# Reading an antibody interface with HPr

The target, phosphocarrier protein HPr from Eubacteriales: MTTRKVIAADIESRYEAPGAELVRIACQFQSRIMLKSGDMHINAKSIMGMMAFRPSKGMEIEITAEGDDEEEAVIGIEAFLKNDQVR

The starting antibody Fv: VH: QVQLVQSGAEVKKPGASVKVSCKASGYDFTDYYMHWVRQAPGQGLEWMGYIYAEYDLTKYNEKFKGKATMTSDTSASTAYMELSSLRSDDTAVYYCARPDFPRYLLIAYWGQGTTVTVSS VL: DIVMTQSPSTLSASVGDRVTITCKASQSINSFLAWYQQKPGKAPKLLISDASKLQSGVPSRFSGSGSGTEFTLTISSLQPDDFATYFCQQSHRTPPTFGQGTKLEIK

Computed backbone of the complex, before any changes:
């Protein structure tokens, strides 16, 4: 199990629907991925959960992944939220 | 612009080893996976594995475990792949390749390839 | 592993023809399918990602379609520069896997 905390960057400036794109990124991985912020705790692969979570600038997000590709999953989710890999 | 420049062609005898280099430029080397893909003469493409240099994370295609070793030197922005105990069926062109975010398994940029020939 | 099967293995065509190459996955890959062009002695070049997303600088005569298990690459009006080998690749699951290739030859 791999856990990492990140402060979300201004992902809305790069993506029309950043929650939907994050779900698409999460679905690349076989691992179970959970996002936590405050009292919210959702499955990163759930579009309904992500709509309620609404990741936005300044939000502290704890990423937890468990599975064979858990490290890759955390890397991918963190990079999107930090806006570190520019397209 | 993204560039991947590989080391030159190698001719080896069975039982030897070879280390292929791939120098990256035009991007931050530690932000992206580096994949290795082989193409035997007249054949298709086979994925061998990847390395993510920032966390020293490697994954290998099961077929190449024990044959291939992937490393990197972040100060030189260079990835390496070593092939051990070479056999004639290891004769191929070996490519380094970089994906594009956010699809880490989607290869977008390729090196020019390194031909490794294994013969007696 | 997800097996990618291309058809045909070889395709003969003339300049101006419309050609279609098919790629079939052994299980659903959603839309995580790429198409590559490779000329002799050269590295592959990415043409299409995510089944239908045309890459920058790729001529609009190239198009891709499909989802799930069956995908097509179409060249609407074949040009001399298009004679090459084409590969599909699934980018859905490790290990990423490639089709065996389709050689497009001048008739």
């Amino acid at each position: 199990m791999t856990t990492r905390k990140v402060i979300a960057a201004d992902i809305e400036s790069r993506y029309e629907a950043p929650g939907a794109e994050l779900v698409r990124i999460a679905c690349q991985f076989q691992s179970r991925i959970m996002l936590k912020s405050g009292d919210m705790h959702i499955n990163a692969k759930s579009i309904m959960g992500m709509m309620a979570f609404r990741p936005s600038k300044g939000m502290e997000i704890e990423i937890t992944a468990e599975g064979d590709d858990e490290e890759e999953a955390v890397i991918g989710i963190e990079a999107f939220l930090k806006n570190d890999q520019v397209r | 612009q993204v560039q991947l420049v590989q080391s030159g062609a190698e001719v080896k005898k069975p039982g030897a080893s070879v280390k292929v280099s791939c120098k990256a430029s035009g991007y931050d080397f530690t932000d992206y996976y580096m994949h290795w893909v082989r193409q035997a003469p007249g054949q298709g493409l086979e994925w061998m594995g990847y390395i993510y240099a920032e966390y020293d994370l490697t994954k290998y295609n099961e077929k190449f475990k024990g044959k291939a070793t992937m490393t990197s030197d972040t100060s030189a922005s260079t990835a390496y792949m070593e092939l051990s105990s070479l056999r004639s069926d290891d004769t191929a062109v070996y490519y380094c390749a970089r994906p594009d975010f956010p699809r880490y398994l989607l290869i977008a940029y390729w090196g020019q390839g390194t031909t490794v020939t294994v013969s007696s | 592993d997800i097996v990618m099967t291309q058809s045909p293995s070889t395709l003969s065509a003339s300049v101006g023809d419309r050609v279609t190459i098919t790629c079939k996955a052994s299980q659903s890959i959603n839309s995580f399918l790429a198409w590559y062009q490779q000329k002799p002695g050269k590295a592959p070049k990415l043409l299409i990602s995510d089944a239908s997303k045309l890459q920058s600088g790729v001529p609009s005569r190239f198009s891709g379609s499909g989802s799930g298990t069956e995908f097509t690459l179409t060249i609407s009006s074949l040009q001399p520069d298009d004679f090459a080998t084409y590969f599909c690749q699934q980018s859905h699951r490790t290990p990423p896997t490639f089709g065996q290739g389709t050689k497009l030859e001048i008739k």

The site includes helical residues R24, I25, Q28, E72, I75 and A79, and loop residues F29, Q85 and R87. Target residues have no prefix, while H: and L: mark the antibody's heavy and light chains, each numbered sequentially. Nothing here is measured; all structures and binding effects are computed.

## 1. H:31 and L:50

What follows from D to S at position H:31 with D to N at position L:50?

The variant comes out far behind the start in the prediction, with no reliable placement on HPr. H:D31 hydrogen-bonds to Q85 through its backbone, and L:D50 grazes R24. Serine could keep a backbone bond, so lost negative charge may matter more.

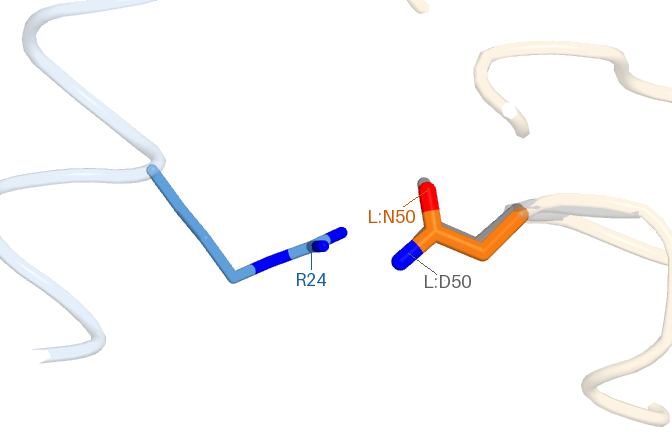
D to N at L:50 beside R24, overlaid on the earlier pose, with the old side chain gray, the new orange and the target blue. Throughout, dashed lines are the polar contacts of just the one model drawn; a bond that most other predictions lack is treated as absent in the text.

## 2. H:101

How does F to L at position H:101 fare?

It falls far behind in the prediction. H:F101 rests against A79, F80 and Q85. Leucine's contacts are uncertain, but its branched shape may fit here less well than a flat ring.

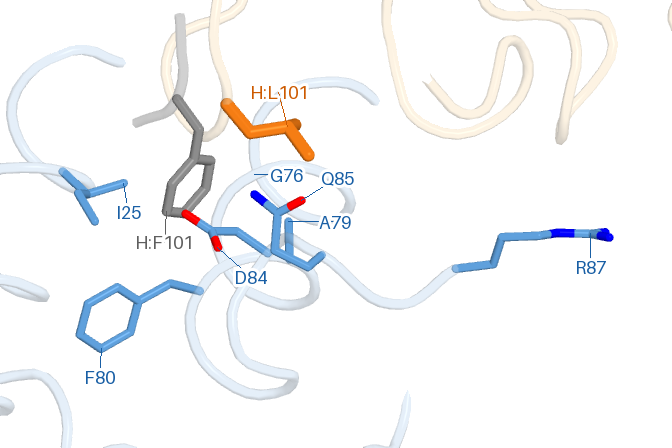
F to L at H:101, with A79, F80 and Q85.

## 3. H:57 and H:104

What about L to G at position H:57 with Y to L at position H:104?

The prediction puts the pair far behind. H:L57 lies against E71 and E72, and H:Y104 against F29 and E72. Shrinking both plausibly removes packing around E72, though no dependable structure shows this.

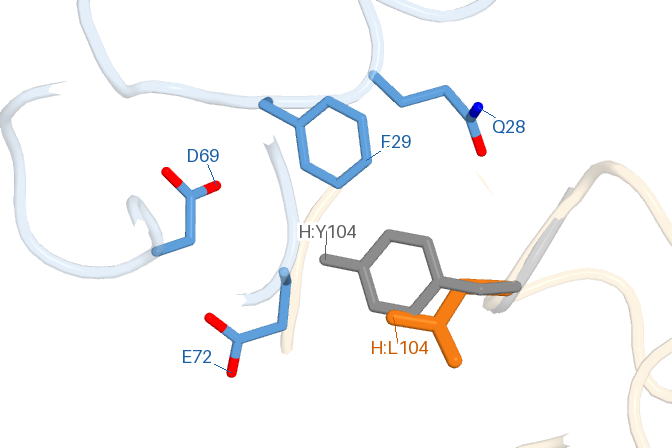
Y to L at H:104 near F29 and E72, overlaid on the earlier pose.

## 4. H:55 and H:101

Where do Y to F at position H:55 and F to V at position H:101 lead?

This variant lands far behind in the prediction, its placement unresolved. Phenylalanine lacks the hydroxyl that H:Y55 offers R4, and valine may cover A79 and F80 poorly. Either could be responsible.

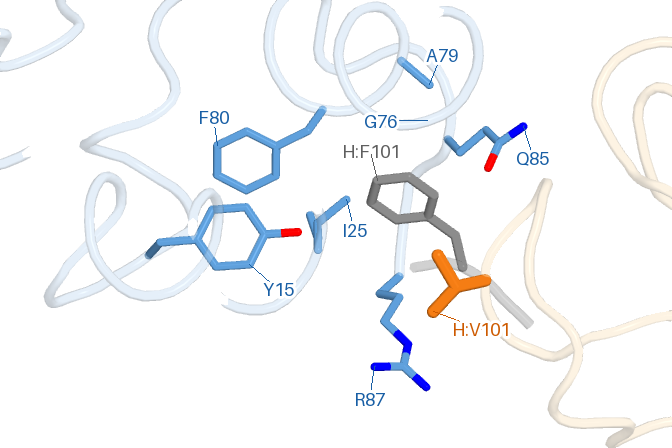
F to V at H:101 near A79, F80 and Q85, overlaid on the earlier pose.

## 5. H:100

What does D to N at position H:100 do?

It sends the design far behind in the prediction. H:D100 only brushes R87, and the new contacts are unknown. Asparagine is similar in size but neutral, suggesting a role for the charge.

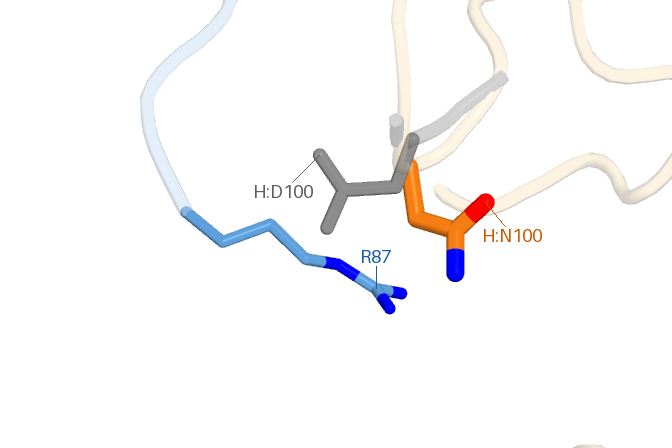
D to N at H:100 beside R87, overlaid on the earlier pose.

## 6. H:50 and L:32

How do Y to R at position H:50 and F to G at position L:32 perform?

Together they come out far behind in the prediction, without a settled fit. H:Y50 both hydrogen-bonds to E72 and leans on it, while L:F32 skims R24. Arginine complements E72 in charge, but that may not repay the loss of two rings.

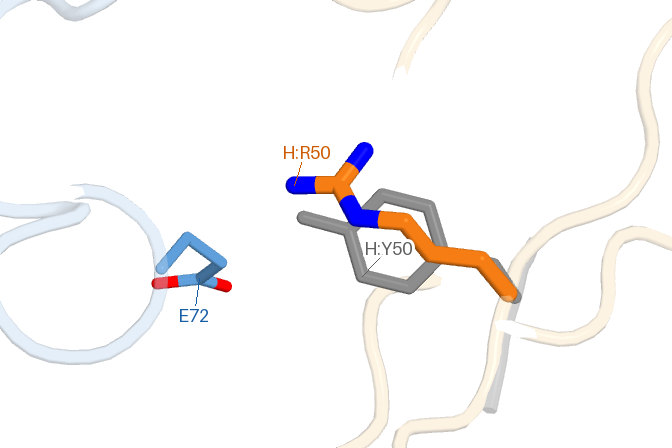
Y to R at H:50, with E72.

## 7. H:100 and L:93

What comes of D to E at position H:100 with R to S at position L:93?

In the prediction, the result is far behind and cannot be placed reliably. Glutamate keeps the charge near R87 but lengthens the side chain. Serine probably cannot reach the backbone of C27 and Q28, where L:R93 hydrogen-bonds. Neither effect is isolated.

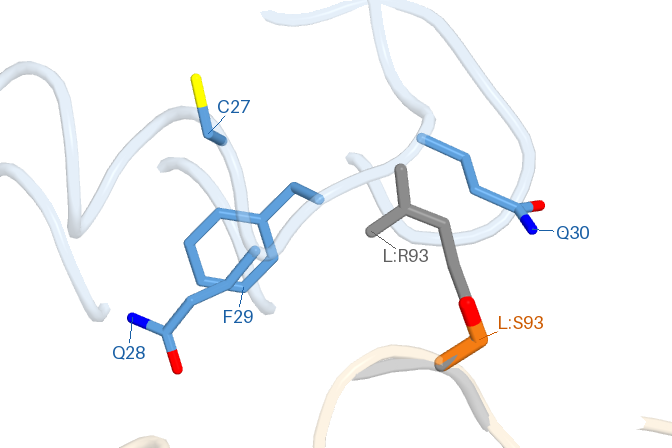
R to S at L:93 near C27, Q28 and Q30, overlaid on the earlier pose.

## 8. H:55, H:57, H:101 and L:50

What happens with Y to R at position H:55, L to I at H:57, F to L at H:101 and D to S at L:50?

The combination ends far behind in the prediction, with uncertain contacts. H:L101 is already costly alone and could suffice. H:R55 may also repel R4, the tyrosine's hydrogen-bond partner.

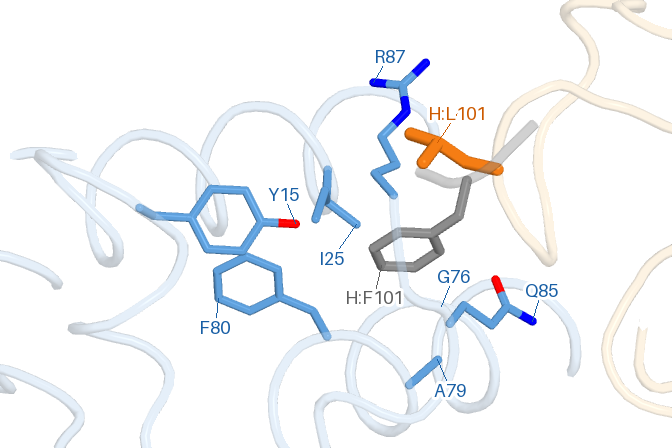
F to L at H:101 near A79, F80 and Q85, overlaid on the earlier pose.

## 9. H:100

How does D to T at position H:100 compare?

Threonine also comes out far behind in the prediction, with no trustworthy structure. Two neutral replacements now fare poorly alone, strengthening the inference that an acid belongs near R87.

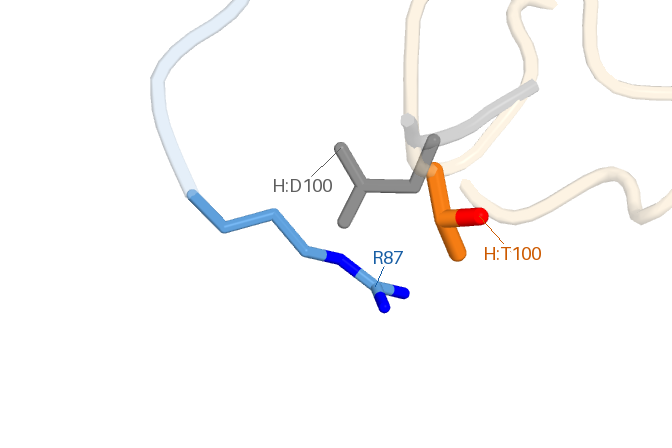
D to T at H:100 beside R87, overlaid on the earlier pose.

## 10. H:31, H:52, L:50 and L:93

What results from D to E at position H:31, Y to D at H:52, D to I at L:50 and R to I at L:93?

The prediction leaves this set far behind, its geometry unclear. Aspartate seems a poor partner for hydrophobic I75, which H:Y52 covers, and isoleucine cannot supply the side-chain hydrogen bonds of L:R93. Any of the four may contribute.

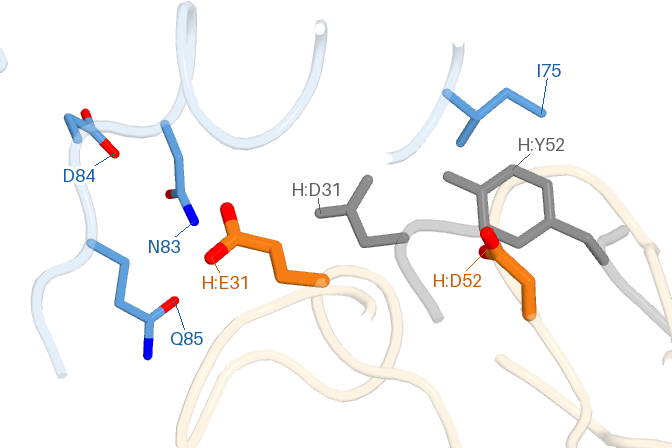
D to E at H:31 and Y to D at H:52, with I75 and Q85.

## 11. H:32, H:33, H:57 and H:101

What about Y to F at position H:32, Y to L at H:33, L to R at H:57 and F to Y at H:101?

These finish far behind in the prediction. H:Y33 and H:L57 flank E72, while H:Y32 and H:F101 lie by Q85. Both patches may be disturbed, but the new contacts are too uncertain to tell.

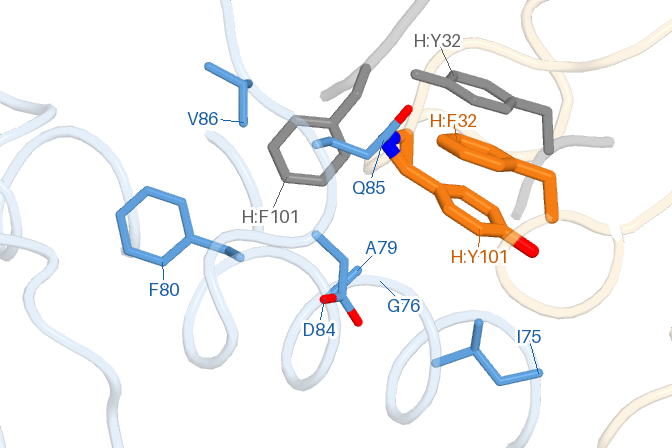
F to Y at H:101 and Y to F at H:32, with A79, F80, Q85 and V86.

## 12. H:104 and L:93

How do Y to Q at position H:104 and R to F at position L:93 fare?

They come out far behind in the prediction, with no firm placement, so the start remains the running best. Losing both the ring against F29 and arginine's bonds to C27 and Q28 probably loosens this stretch.

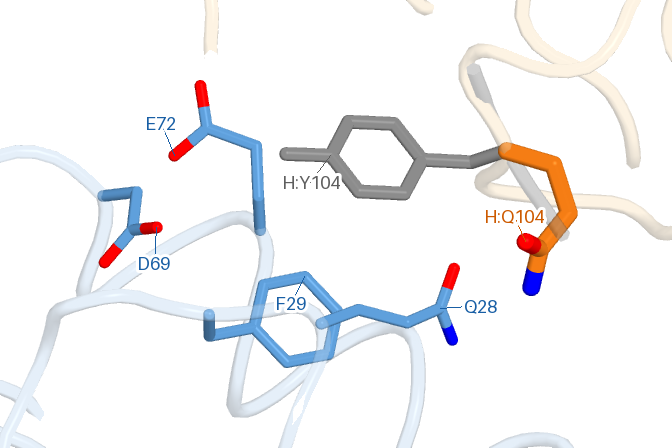
Y to Q at H:104 near F29 and E72, overlaid on the earlier pose.

## 13. H:101 and L:55

What follows from F to S at position H:101 with Q to E at position L:55?

The pair comes out far ahead in the prediction and becomes the running best. L:Q55 has no steady contact, whereas L:E55 forms a salt bridge with R87. H:S101 gives up packing against A79 and F80 but hydrogen-bonds to Q85.

H:P102 now meets G76 and F80, and H:Y109 meets R87, although H:P102 loses its bond to Q28 and H:R103 its salt bridge to E21. The new charge pair is a plausible cause, but neither mutation is tested alone.

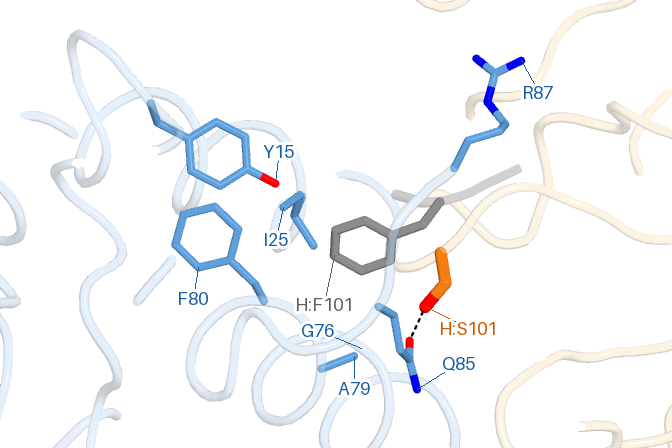
F to S at H:101, with A79, F80, Q85 and R87.

## 14. L:92

What does H to Y at position L:92 do?

Tyrosine moves the design ahead in the prediction and is carried forward. Both side chains merely graze C27 and Q28, so the contacts do not explain the gain.

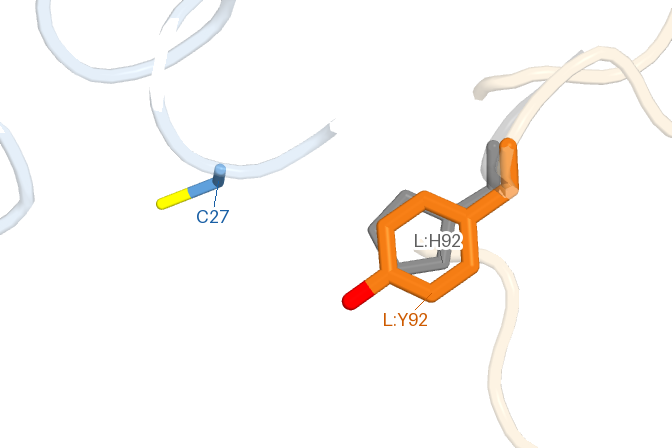
H to Y at L:92, with C27.

## 15. H:57, H:101, H:108 and L:50

Where do L to V at position H:57, S to L at H:101, A to T at H:108 and D to Y at L:50 lead?

The variant drops far behind in the prediction and is not kept. In the running best, L:D50 forms a salt bridge with R24 and H:A108 sits against R87. Tyrosine removes that charge, threonine may crowd R87, and H:L101 is again suspect. No reliable structure separates these possibilities.

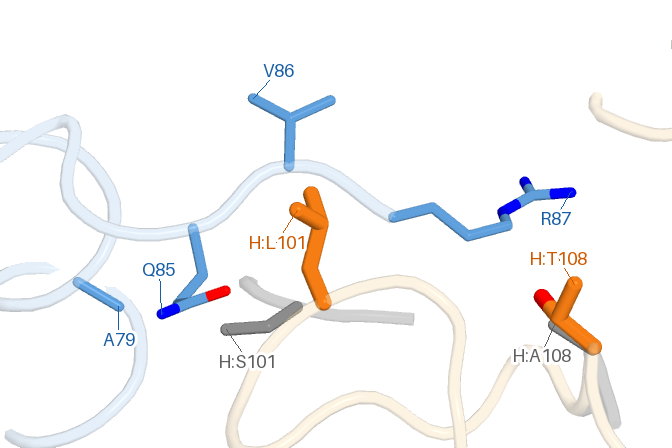
S to L at H:101 and A to T at H:108 near Q85 and R87, overlaid on the earlier pose.

## 16. H:52, H:101, H:103 and L:94

What comes of Y to H at position H:52, S to F at H:101, R to N at H:103 and T to Y at L:94?

The prediction places this variant ahead, and all four mutations are kept. H:F101 presses against R14, A79 and Q85, replacing serine's light contacts. H:N103 gives up arginine's packing against I25 but hydrogen-bonds to Q28 and removes a positive charge near R24. H:H52 has less contact with I75 than tyrosine, and L:94 still has no steady partner.

Elsewhere, H:Y55 gains a hydrogen bond to E78, and the backbones of L:S91 and L:Y92 bond to Q28. H:P102 leaves G76 and F80, and H:A108 leaves R87. The gains presumably outweigh the losses, though no single mutation can take credit.

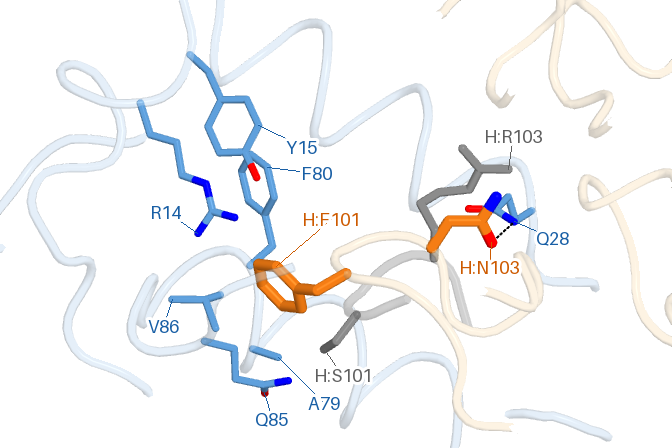
S to F at H:101 and R to N at H:103, with R14, Q28, A79 and Q85.

## The design and its target

Variant 16 is the best overall, far ahead of the start in the prediction. It differs by H:H52, H:N103, L:E55, L:Y92 and L:Y94, and its interface is modelled with confidence.

Its sequence: VH: QVQLVQSGAEVKKPGASVKVSCKASGYDFTDYYMHWVRQAPGQGLEWMGYIHAEYDLTKYNEKFKGKATMTSDTSASTAYMELSSLRSDDTAVYYCARPDFPNYLLIAYWGQGTTVTVSS VL: DIVMTQSPSTLSASVGDRVTITCKASQSINSFLAWYQQKPGKAPKLLISDASKLESGVPSRFSGSGSGTEFTLTISSLQPDDFATYFCQQSYRYPPTFGQGTKLEIK

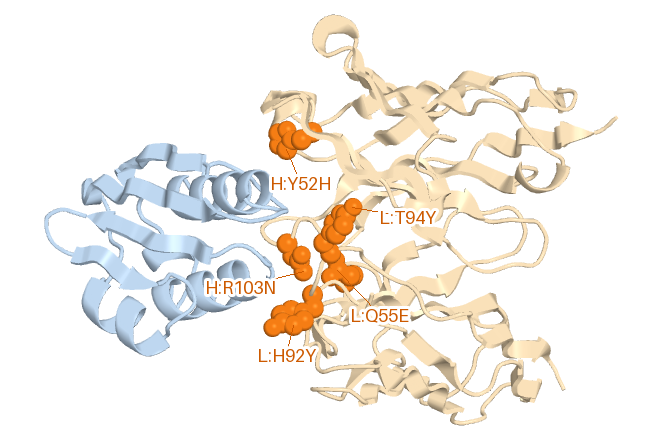
The final complex, with the target pale blue, the binder pale orange and side chains that differ from the start as orange spheres.

The predictions favor acids facing the target's arginines: H:D100 and L:E55 at R87, and L:D50 at R24. Around E72, the favored designs keep packing from H:Y33, H:L57 and H:Y104, a hydrogen bond from H:Y50 and a salt bridge from H:K59. C27 and Q28 appear to suit hydrogen-bonding partners such as L:R93 and H:N103. At H:101, both phenylalanine and serine occur in favored designs.

The clearest things to avoid are leucine at H:101 and neutral replacements for H:D100. Removing the rings around E72, the acid at L:50 or the arginine at L:93 also looks unfavorable, though those predictions come only from combined mutations.